# Fitting an antibody to a biotin/lipoyl-binding carrier protein

The surface in question was a patch of strands and loops, mixing greasy and charged side chains, on a biotin/lipoyl-binding carrier protein from Pseudomonadota. The binder was an antibody Fv. Every structure and binding outcome here came from computation, and none from an experiment.

The target: MVKIDVKTEITGNVWKIEKAVGDTVGEDDTILILESMKMEIPVMAPEEGTIVEILVAEGDTVTEGTVVARIEV

The starting antibody: VH: QVQLQESGAEVMKPGASVKISCKATGYTFTDYLIEWMKQRPGGGLEYIGEIDPEDGETYYNEKFKGKATFTADTSSNTAYMQLSSLTSEDSAVYYCARLLRDDEYWGQGTTLTVSS VL: DIELTQSPATLSVTPGDSVSLSCRASQSGSEQQHWYQQKSHEPPRLLIKYATKLDSGIPSRFSGSGSGTDFTLSINSVETEDFGMYFCGQRKLLLLTFGGGTKLEIK

Modelled complex:
């Protein structure tokens, strides 16, 4: 089994976490939502798999390139 | 209750300019972007761009640069879109909206008719 | 730039039918894909956000599916209030792009 990092593409605040450890996701399913520049910006699964880690909490500030979740494919 | 109230319908001649208003009530005006859309007869819907009322920063769809100009007046909680050098192609319904985060709200639309 | 192609342009159905509306993006988006309903003389109304999330207050007969470049809006057992225009929209960075729309009309 291969673990894939789910990284942010922008700096922002974790506004809402949509998925939990153990959830199955498809490609482009929203895992969590950032807020940046008065916009909601979803962080999506890069491919289908199972969420094995969520590395942030709602209210956290993350910088561009931060690993926020891992999925197992 | 969040409401976006647009100005009334306009009938204009080619070459004129028009300014459409969007008055926001029921929320803190400077906390949200205001976006503008165009809908031509036949239903086609186009994004024009947006303004941040807090600092006046704007973003325009390239197609509308030079056509549309956004401003906002925080003392009256009103956003404005000016359309310049009007042609018949500008005849449309224009919407302001508060999108992007939380619930969405749309103005009722402003019908612009440009005819000679 | 993103282009969104909706099909069919018109869909004629009888109330009680189940239907699917298609939206295809010219590029895969990592941003937001949404579905809107618009009735005559009204502004658009958000139905589905983030491709699959039903907006608050929208009947459960509406659903969204798809990812990447292919998205579908499904209506299970169309009701008379559902006739009108349906648009898909996709935001990439700041730019919001709309599809050309599908007209859902009574047969």
């Amino acid at each position: 089994m291969v673990k894939i990092d789910v990284k942010t593409e922008i700096t922002g605040n974790v506004w809402k976490i949509e998925k939990a450890v153990g959830d199955t996701v498809g490609e482009d399913d929203t895992i969590l939502i950032l807020e940046s520049m008065k916009m909601e910006i979803p962080v999506m699964a890069p491919e289908e798999g199972t969420i094995v880690e969520i590395l942030v909490a709602e209210g956290d500030t993350v910088t561009e390139g931060t690993v926020v979740a891992r999925i197992e494919v | 209750q969040v409401q976006l109230q647009e100005s009334g319908a306009e009938v204009m001649k080619p070459g004129a300019s028009v300014k459409i208003s969007c008055k926001a009530t029921g929320y803190t005006f400077t906390d949200y972007l205001i976006e503008w859309m165009k809908q031509r007869p036949g239903g086609g819907l186009e994004y024009i761009g947006e303004i941040d009322p807090e600092d006046g920063e704007t973003y325009y769809n390239e197609k509308f640069k030079g056509k549309a100009t956004f401003t906002a007046d925080t003392s009256s909680n009103t956003a404005y879109m000016q359309l310049s050098s009007l042609t018949s192609e500008d005849s449309a319904v224009y919407y302001c909206a508060r999108l992007l985060r939380d619930d969405e709200y749309w103005g009722q639309g402003t019908t612009l008719t440009v005819s000679s | 730039d993103i282009e969104l192609t909706q099909s069919p342009a018109t869909l004629s159905v009888t109330p009680g039918d189940s239907v699917s509306l298609s939206c295809r993006a010219s590029q895969s988006g990592s941003e937001q894909q949404h579905w809107y309903q618009q009735k005559s003389h009204e502004p658009p109304r958000l139905l589905i956000k983030y491709a699959t999330k039903l907006d608050s207050g929208i009947p459960s007969r509406f659903s969204g599916s798809g990812s990447g470049t292919d998205f579908t809006l499904s209506i299970n057992s169309v009701e008379t209030e559902d006739f009108g225009m349906y648009f898909c929209g996709q935001r990439k960075l700041l730019l919001l792009t709309f599809g050309g729309g599908t007209k859902l009309e009574i047969k």

Numbering runs sequentially along each chain. Each round made substitutions in the baseline, the best design up to that point.

## Round 1

We begin with heavy-chain E to Q at position 54 and light-chain S to A at position 30. The starting antibody had no reliable pose, so their old contacts were unknown. The variant was predicted to bind better and became the baseline. Q54 hydrogen-bonded to target K38, and A30 rested against target D28. Either substitution might have settled the pose.

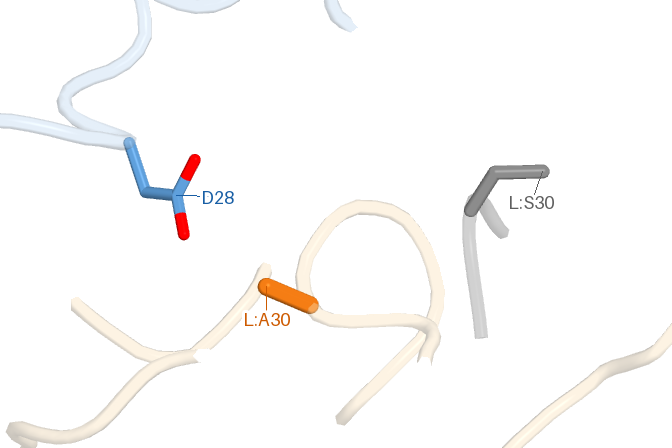
Light-chain S to A at position 30 beside target D28, with the old side chain gray, the new orange and the target blue. Dashes in these pictures mark polar contacts in a single prediction; only those that persist from model to model count as bonds in the text.

## Round 2

The light chain took E to A at position 31, Y to F at 50 and R to K at 91. E31 had touched target P42 and M44, close to the like charge of target E9. Y50 had touched the same pair and hydrogen-bonded to target E40, while R91 lay against target M39.

Predicted affinity held steady, and the baseline stayed. A31 kept P42, K91 kept M39, and F50 met target I33, E40 and P42. Relief from repulsion may have offset the lost hydrogen bond.

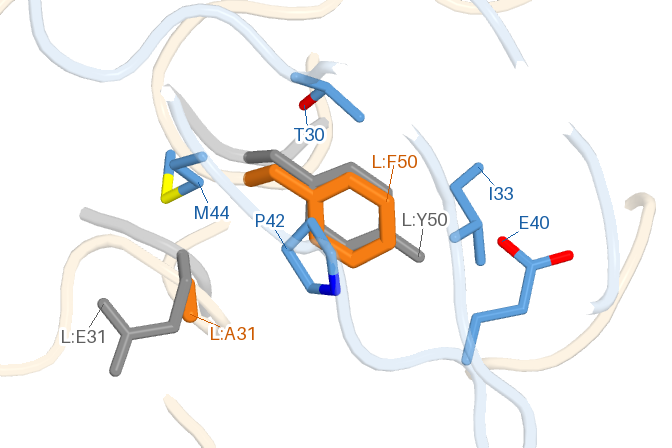
Light-chain substitutions at 31 and 50, with target I33, E40, P42 and M44.

## Round 3

Next came light-chain A to R at position 30, beside target D28, and Y to Q at 50, the partner of target E40. Binding was predicted to be about the same, so neither was kept. R30 formed a salt bridge with target D29, Q50 lost steady contact, and the pose shifted. The heavy chain gained contacts with target M37 but lost hydrogen bonds to K38 and E40, perhaps an even trade.

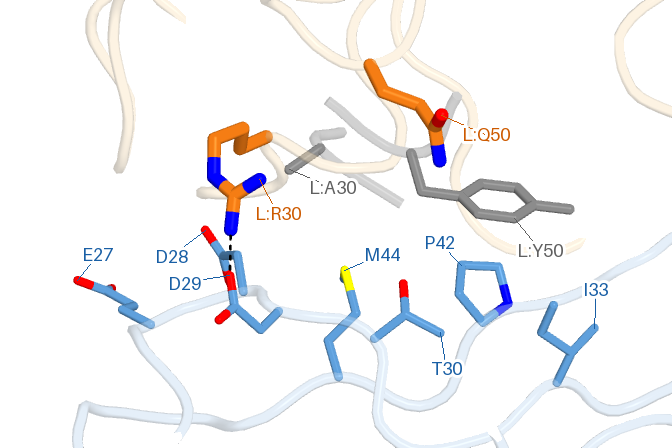
Light-chain substitutions at 30 and 50, with target D28, D29, P42 and M44.

## Round 4

Heavy-chain D52, salt-bridged to target K38, became K. It came with light-chain A to S at position 30, beside target D28, and Y to Q at 50, beside target E40. The variant was predicted to bind far more weakly and was dropped. No dependable pose remained. Since Q50 had been tolerated before, a lysine facing a lysine was the likeliest cause.

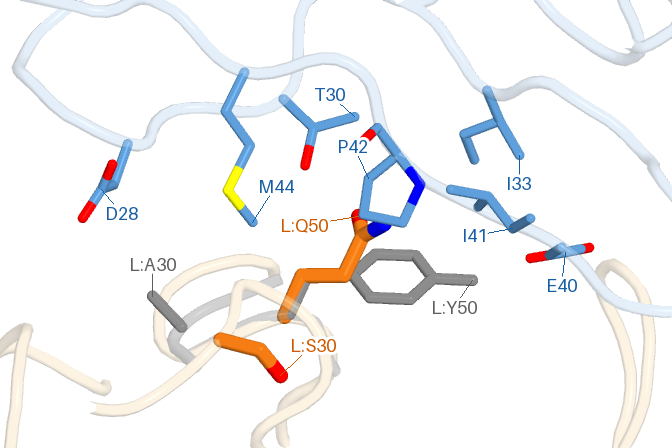
Light-chain substitutions at 30 and 50, laid onto the earlier pose near target D28, E40 and P42.

## Round 5

The heavy chain took D to E at position 52, the salt-bridge partner of target K38, and Y to N at 32, which had grazed that lysine. Predicted affinity fell steeply, and the pair was discarded. Again the pose was uncertain. Glutamate keeps the charge but reaches farther, so length may have mattered, though N32 could equally have been responsible.

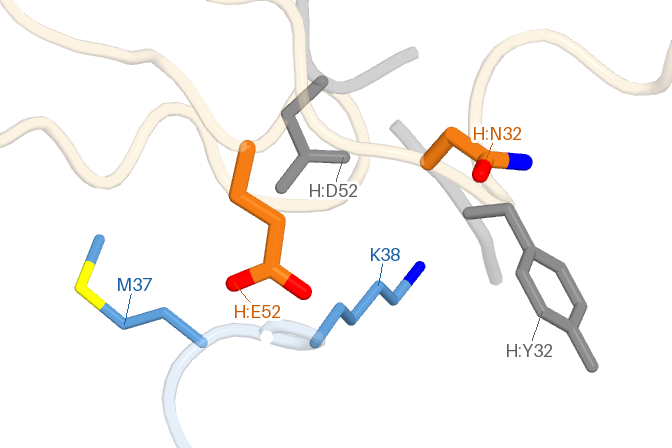
Heavy-chain substitutions at 32 and 52, with target M37 and K38.

## Round 6

Two heavy-chain residues without steady target contacts changed: E to P at position 50 and E to D at 57. Light-chain E31, on target P42 and M44 and near E9, became S.

This design was predicted to bind far more tightly and became the baseline. In a shifted pose, P50 packed against target M37 and M39, D57 reached M37, and S31 made no steady contact. Heavy-chain L100 also met M39, while backbone hydrogen bonds to target K38 and E40 disappeared. Proline's nonpolar ring plausibly suited the methionines better than a carboxylate had.

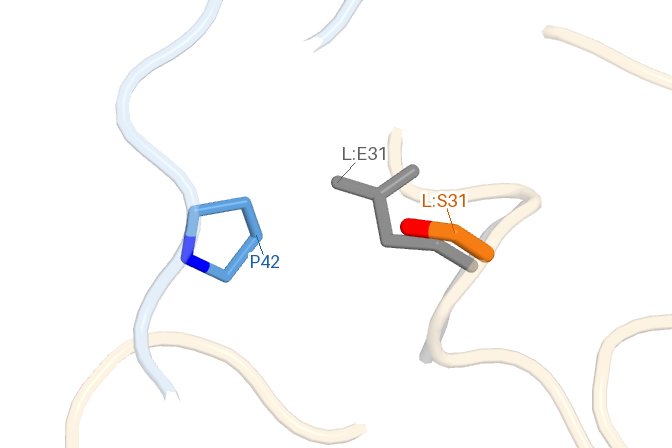
Light-chain E to S at position 31 near target P42, with the old binder laid onto the new pose.

## Round 7

Heavy-chain Q to E at position 54 replaced a hydrogen-bond partner of target K38, and light-chain S to G at 28 replaced one of target D28. Predicted affinity rose, and both were carried forward. The restored E54 formed a salt bridge with K38, G28 only skimmed target D28 and M44, and light-chain Q32 gained target P42. A second acid at the lysine probably helped, though glycine's share was unknown.

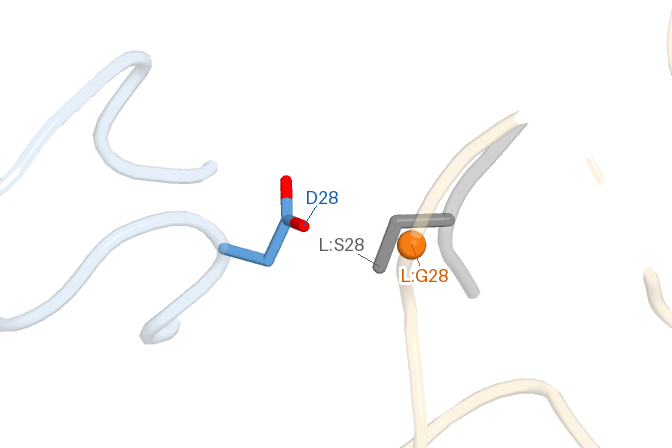
Light-chain S to G at position 28 beside target D28.

## Round 8

The heavy chain took P to E at position 50, which had covered target M37 and M39, and D to E at 57, which had touched M37. By the model, the antibody was much less likely to bind, and the baseline stood. Neither glutamate held a contact, and the pose shifted, taking heavy-chain L33 off both methionines. This reversal showed that P50 and D57 mattered as a pair, probably by seating the methionines.

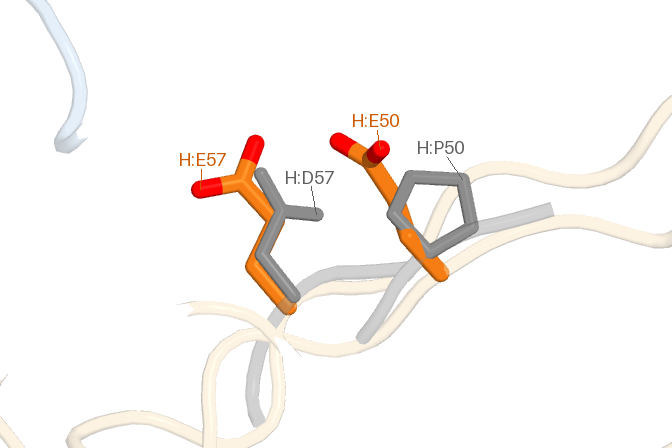
Heavy-chain substitutions at 50 and 57, with no target residue close enough to draw.

## Round 9

Light-chain S to T at position 31 altered a residue now brushing target T30, P42 and M44. Light-chain L to I at 94 altered one lying against target I10 and M39. The pair was predicted to impair binding and was set aside. T31 remained marginal and I94 added target M37, but the salt bridge from light-chain K92 to target E9 vanished, as did heavy-chain P50's contact with M39. Branching near the backbone may have disturbed the fit.

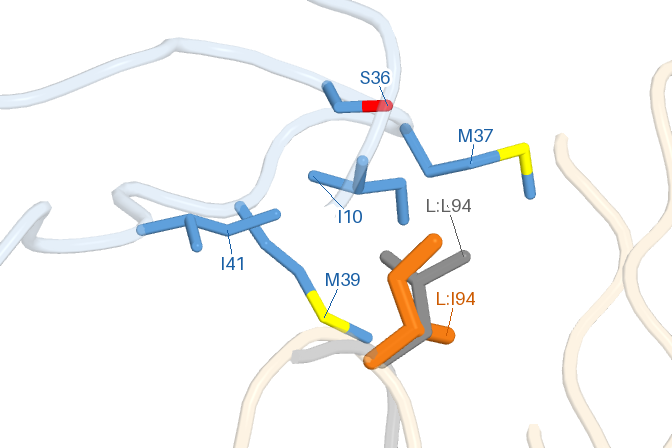
Light-chain L to I at position 94 among target I10, M37 and M39.

## Round 10

The heavy chain took D to E at position 31, at the fringe of target K38, and L to V at 100, against target M39. Predicted binding was essentially unchanged, as was the baseline. E31 stayed peripheral, and the shorter V100 only grazed K38 and M39. Close packing at 100 apparently was not essential.

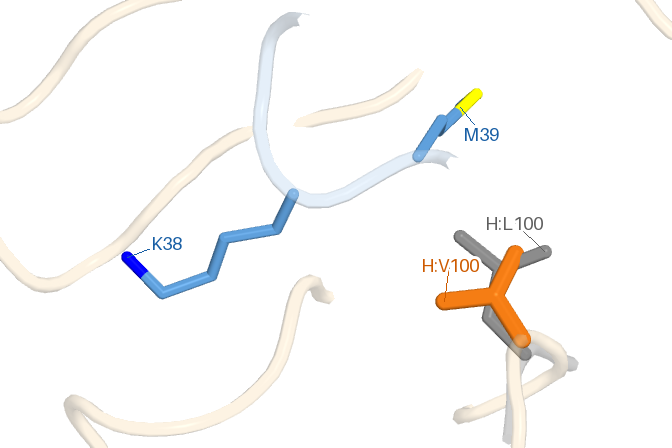
Heavy-chain L to V at position 100 near target K38 and M39.

## Round 11

Three heavy-chain substitutions followed: D to S at position 31, L to M at 33 and Y to S at 59. L33 had spanned target M37, K38 and M39, whereas D31 had merely brushed K38, and Y59 M37. The variant was predicted to bind much worse and went no further. The serines remained marginal, while M33 held only M39. That narrower grip seemed the likeliest cost, despite a new salt bridge from heavy-chain R101 to target E35.

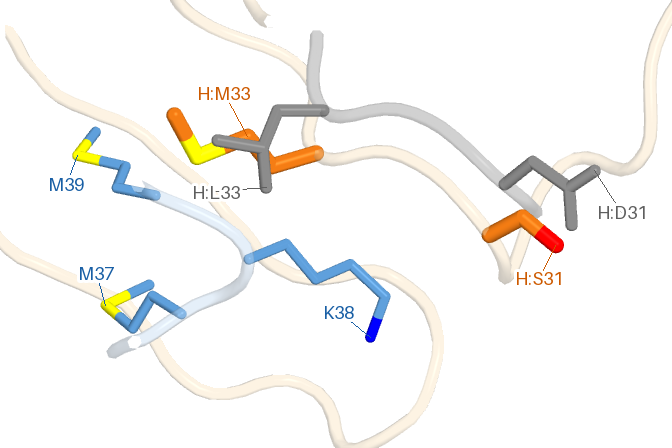
Heavy-chain substitutions at 31 and 33, with target M37, K38 and M39.

## Round 12

Here the heavy chain took T to F at position 30, just touching target K38, and L to F at 100, against target M39. Predicted affinity fell sharply, and both were dropped. F30's backbone hydrogen-bonded to K38, and F100 spread across target E35, K38, M39 and E40, but light-chain L93 lost target I10. The rings may have wedged the partners apart: more contact need not mean better fit.

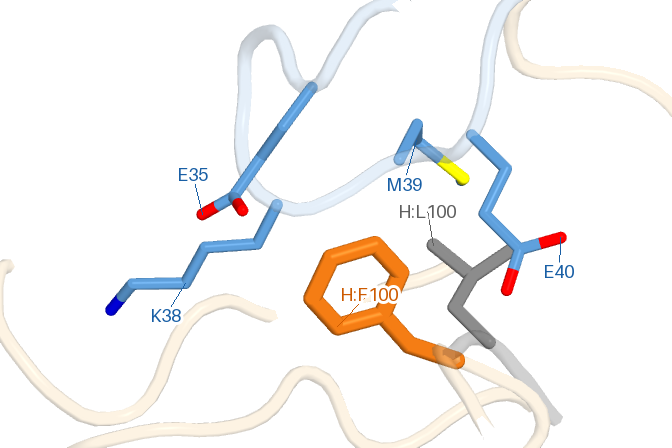
Heavy-chain L to F at position 100, with target E35, K38, M39 and E40.

## Round 13

Heavy-chain L33, across target M37, K38 and M39, became I. Light-chain Y50, by now without steady contact, became H. The result was predicted to bind more tightly and took over as the baseline. I33 kept K38 and M39 but gave up M37, and H50 stayed off the target. The contacts did not explain the gain.

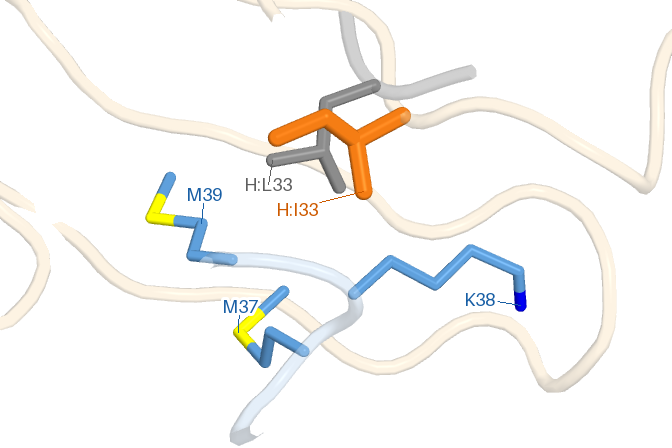
Heavy-chain L to I at position 33, with target M37, K38 and M39.

## Round 14

Heavy-chain Y to F at position 32 accompanied light-chain S to N at 31. The tyrosine had skimmed target K38, and the serine target T30 and P42. The variant was predicted to bind worse and was not kept. Both new residues made the same faint contacts, and light-chain L94 gained target I41, leaving the decline unexplained.

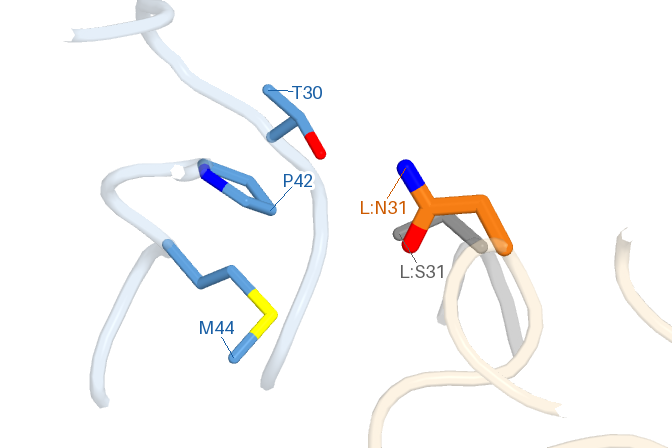
Light-chain S to N at position 31 near target T30, P42 and M44.

## Round 15

Heavy-chain T to V at position 30, at the edge of target K38, came with light-chain S to Y at 31, at the edge of target T30 and P42. Predicted affinity fell, leaving the baseline in place. V30 stayed marginal and Y31 reached target M44, but light-chain Q32 lost P42 and light-chain K92 lost target E9. All three enlargements of S31 had accompanied declines, suggesting limited room, though none was tested alone.

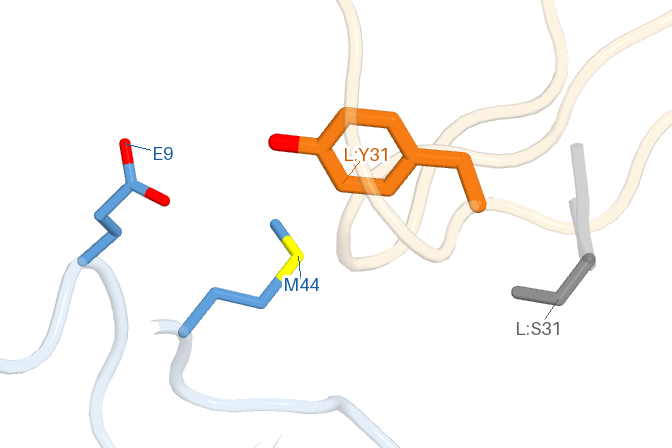
Light-chain S to Y at position 31, with target E9 and M44.

## Round 16

Heavy-chain I to E at position 33 replaced a contact with target K38 and M39. Light-chain L to Y at 93 replaced one with target E9 and I10. Together they were predicted to impair binding greatly and were discarded. E33 touched only M39, Y93 only E9, and light-chain K92's salt bridge broke. A charge against methionine was probably costly, as was losing I10.

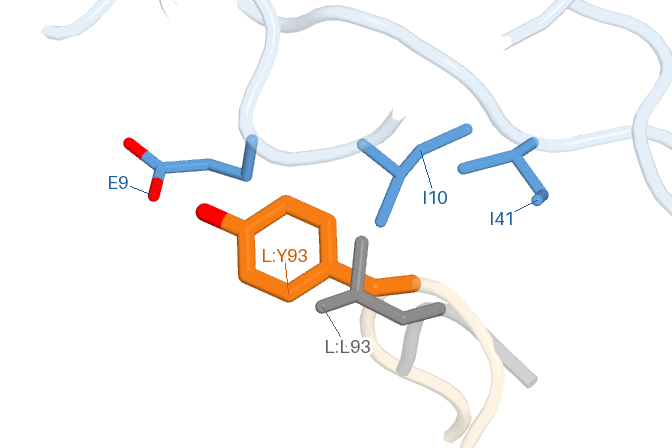
Light-chain L to Y at position 93, with target E9, I10 and I41.

## Round 17

The heavy chain took I to E at position 33, on target K38 and M39, and E to L at 35, grazing M39. Light-chain L94, against target I10, S36, M37 and M39, became M. The model made this variant far less likely to bind, so the baseline held. E33 again kept only M39, L35 had no steady contact, and M94 retained just the methionines. Suspicion fell on E33, common to both recent losses, though it was never isolated.

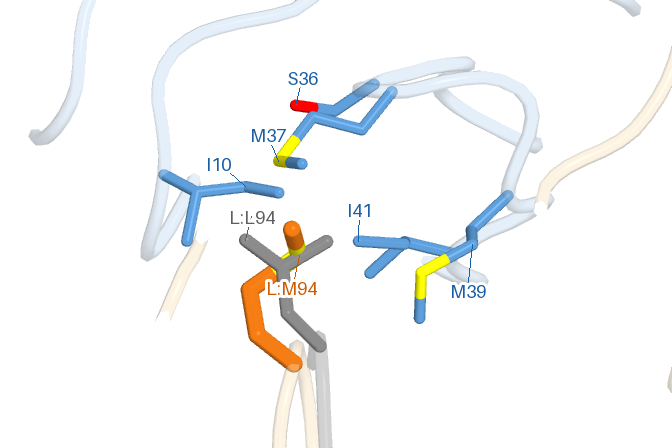
Light-chain L to M at position 94, with target I10, S36, M37 and M39.

## What this target wants

The best design came from round 13. It had a confidently modelled interface and was predicted to bind far better than the start.

Its sequence: VH: QVQLQESGAEVMKPGASVKISCKATGYTFTDYIIEWMKQRPGGGLEYIGPIDPEDGDTYYNEKFKGKATFTADTSSNTAYMQLSSLTSEDSAVYYCARLLRDDEYWGQGTTLTVSS VL: DIELTQSPATLSVTPGDSVSLSCRASQGGASQQHWYQQKSHEPPRLLIKHATKLDSGIPSRFSGSGSGTDFTLSINSVETEDFGMYFCGQRKLLLLTFGGGTKLEIK

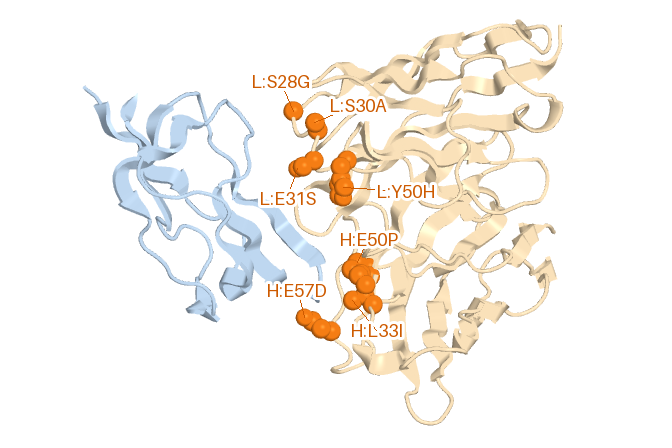
The final complex, with the target pale blue, the binder pale orange and side chains differing from the start as orange spheres.

The predictions favored a nonpolar cradle for target M37 and M39, built from heavy-chain I33, P50 and L100 and light-chain L94, with the short heavy-chain D57 alongside. At target K38 they favored acids, heavy-chain D52 and E54. In the light chain, the preferred design paired K92 with target E9, laid L93 and L94 over target I10, and rested Q32 on target P42, with small residues at 28, 30 and 31.

The things to avoid were inferred from combined substitutions. In the heavy chain, they were glutamate at 33 or at 50 and 57 together, methionine at 33, a longer or positive residue at 52, and aromatic bulk at 30 and 100. In the light chain, they were enlarging S31 and replacing the leucines at 93 and 94.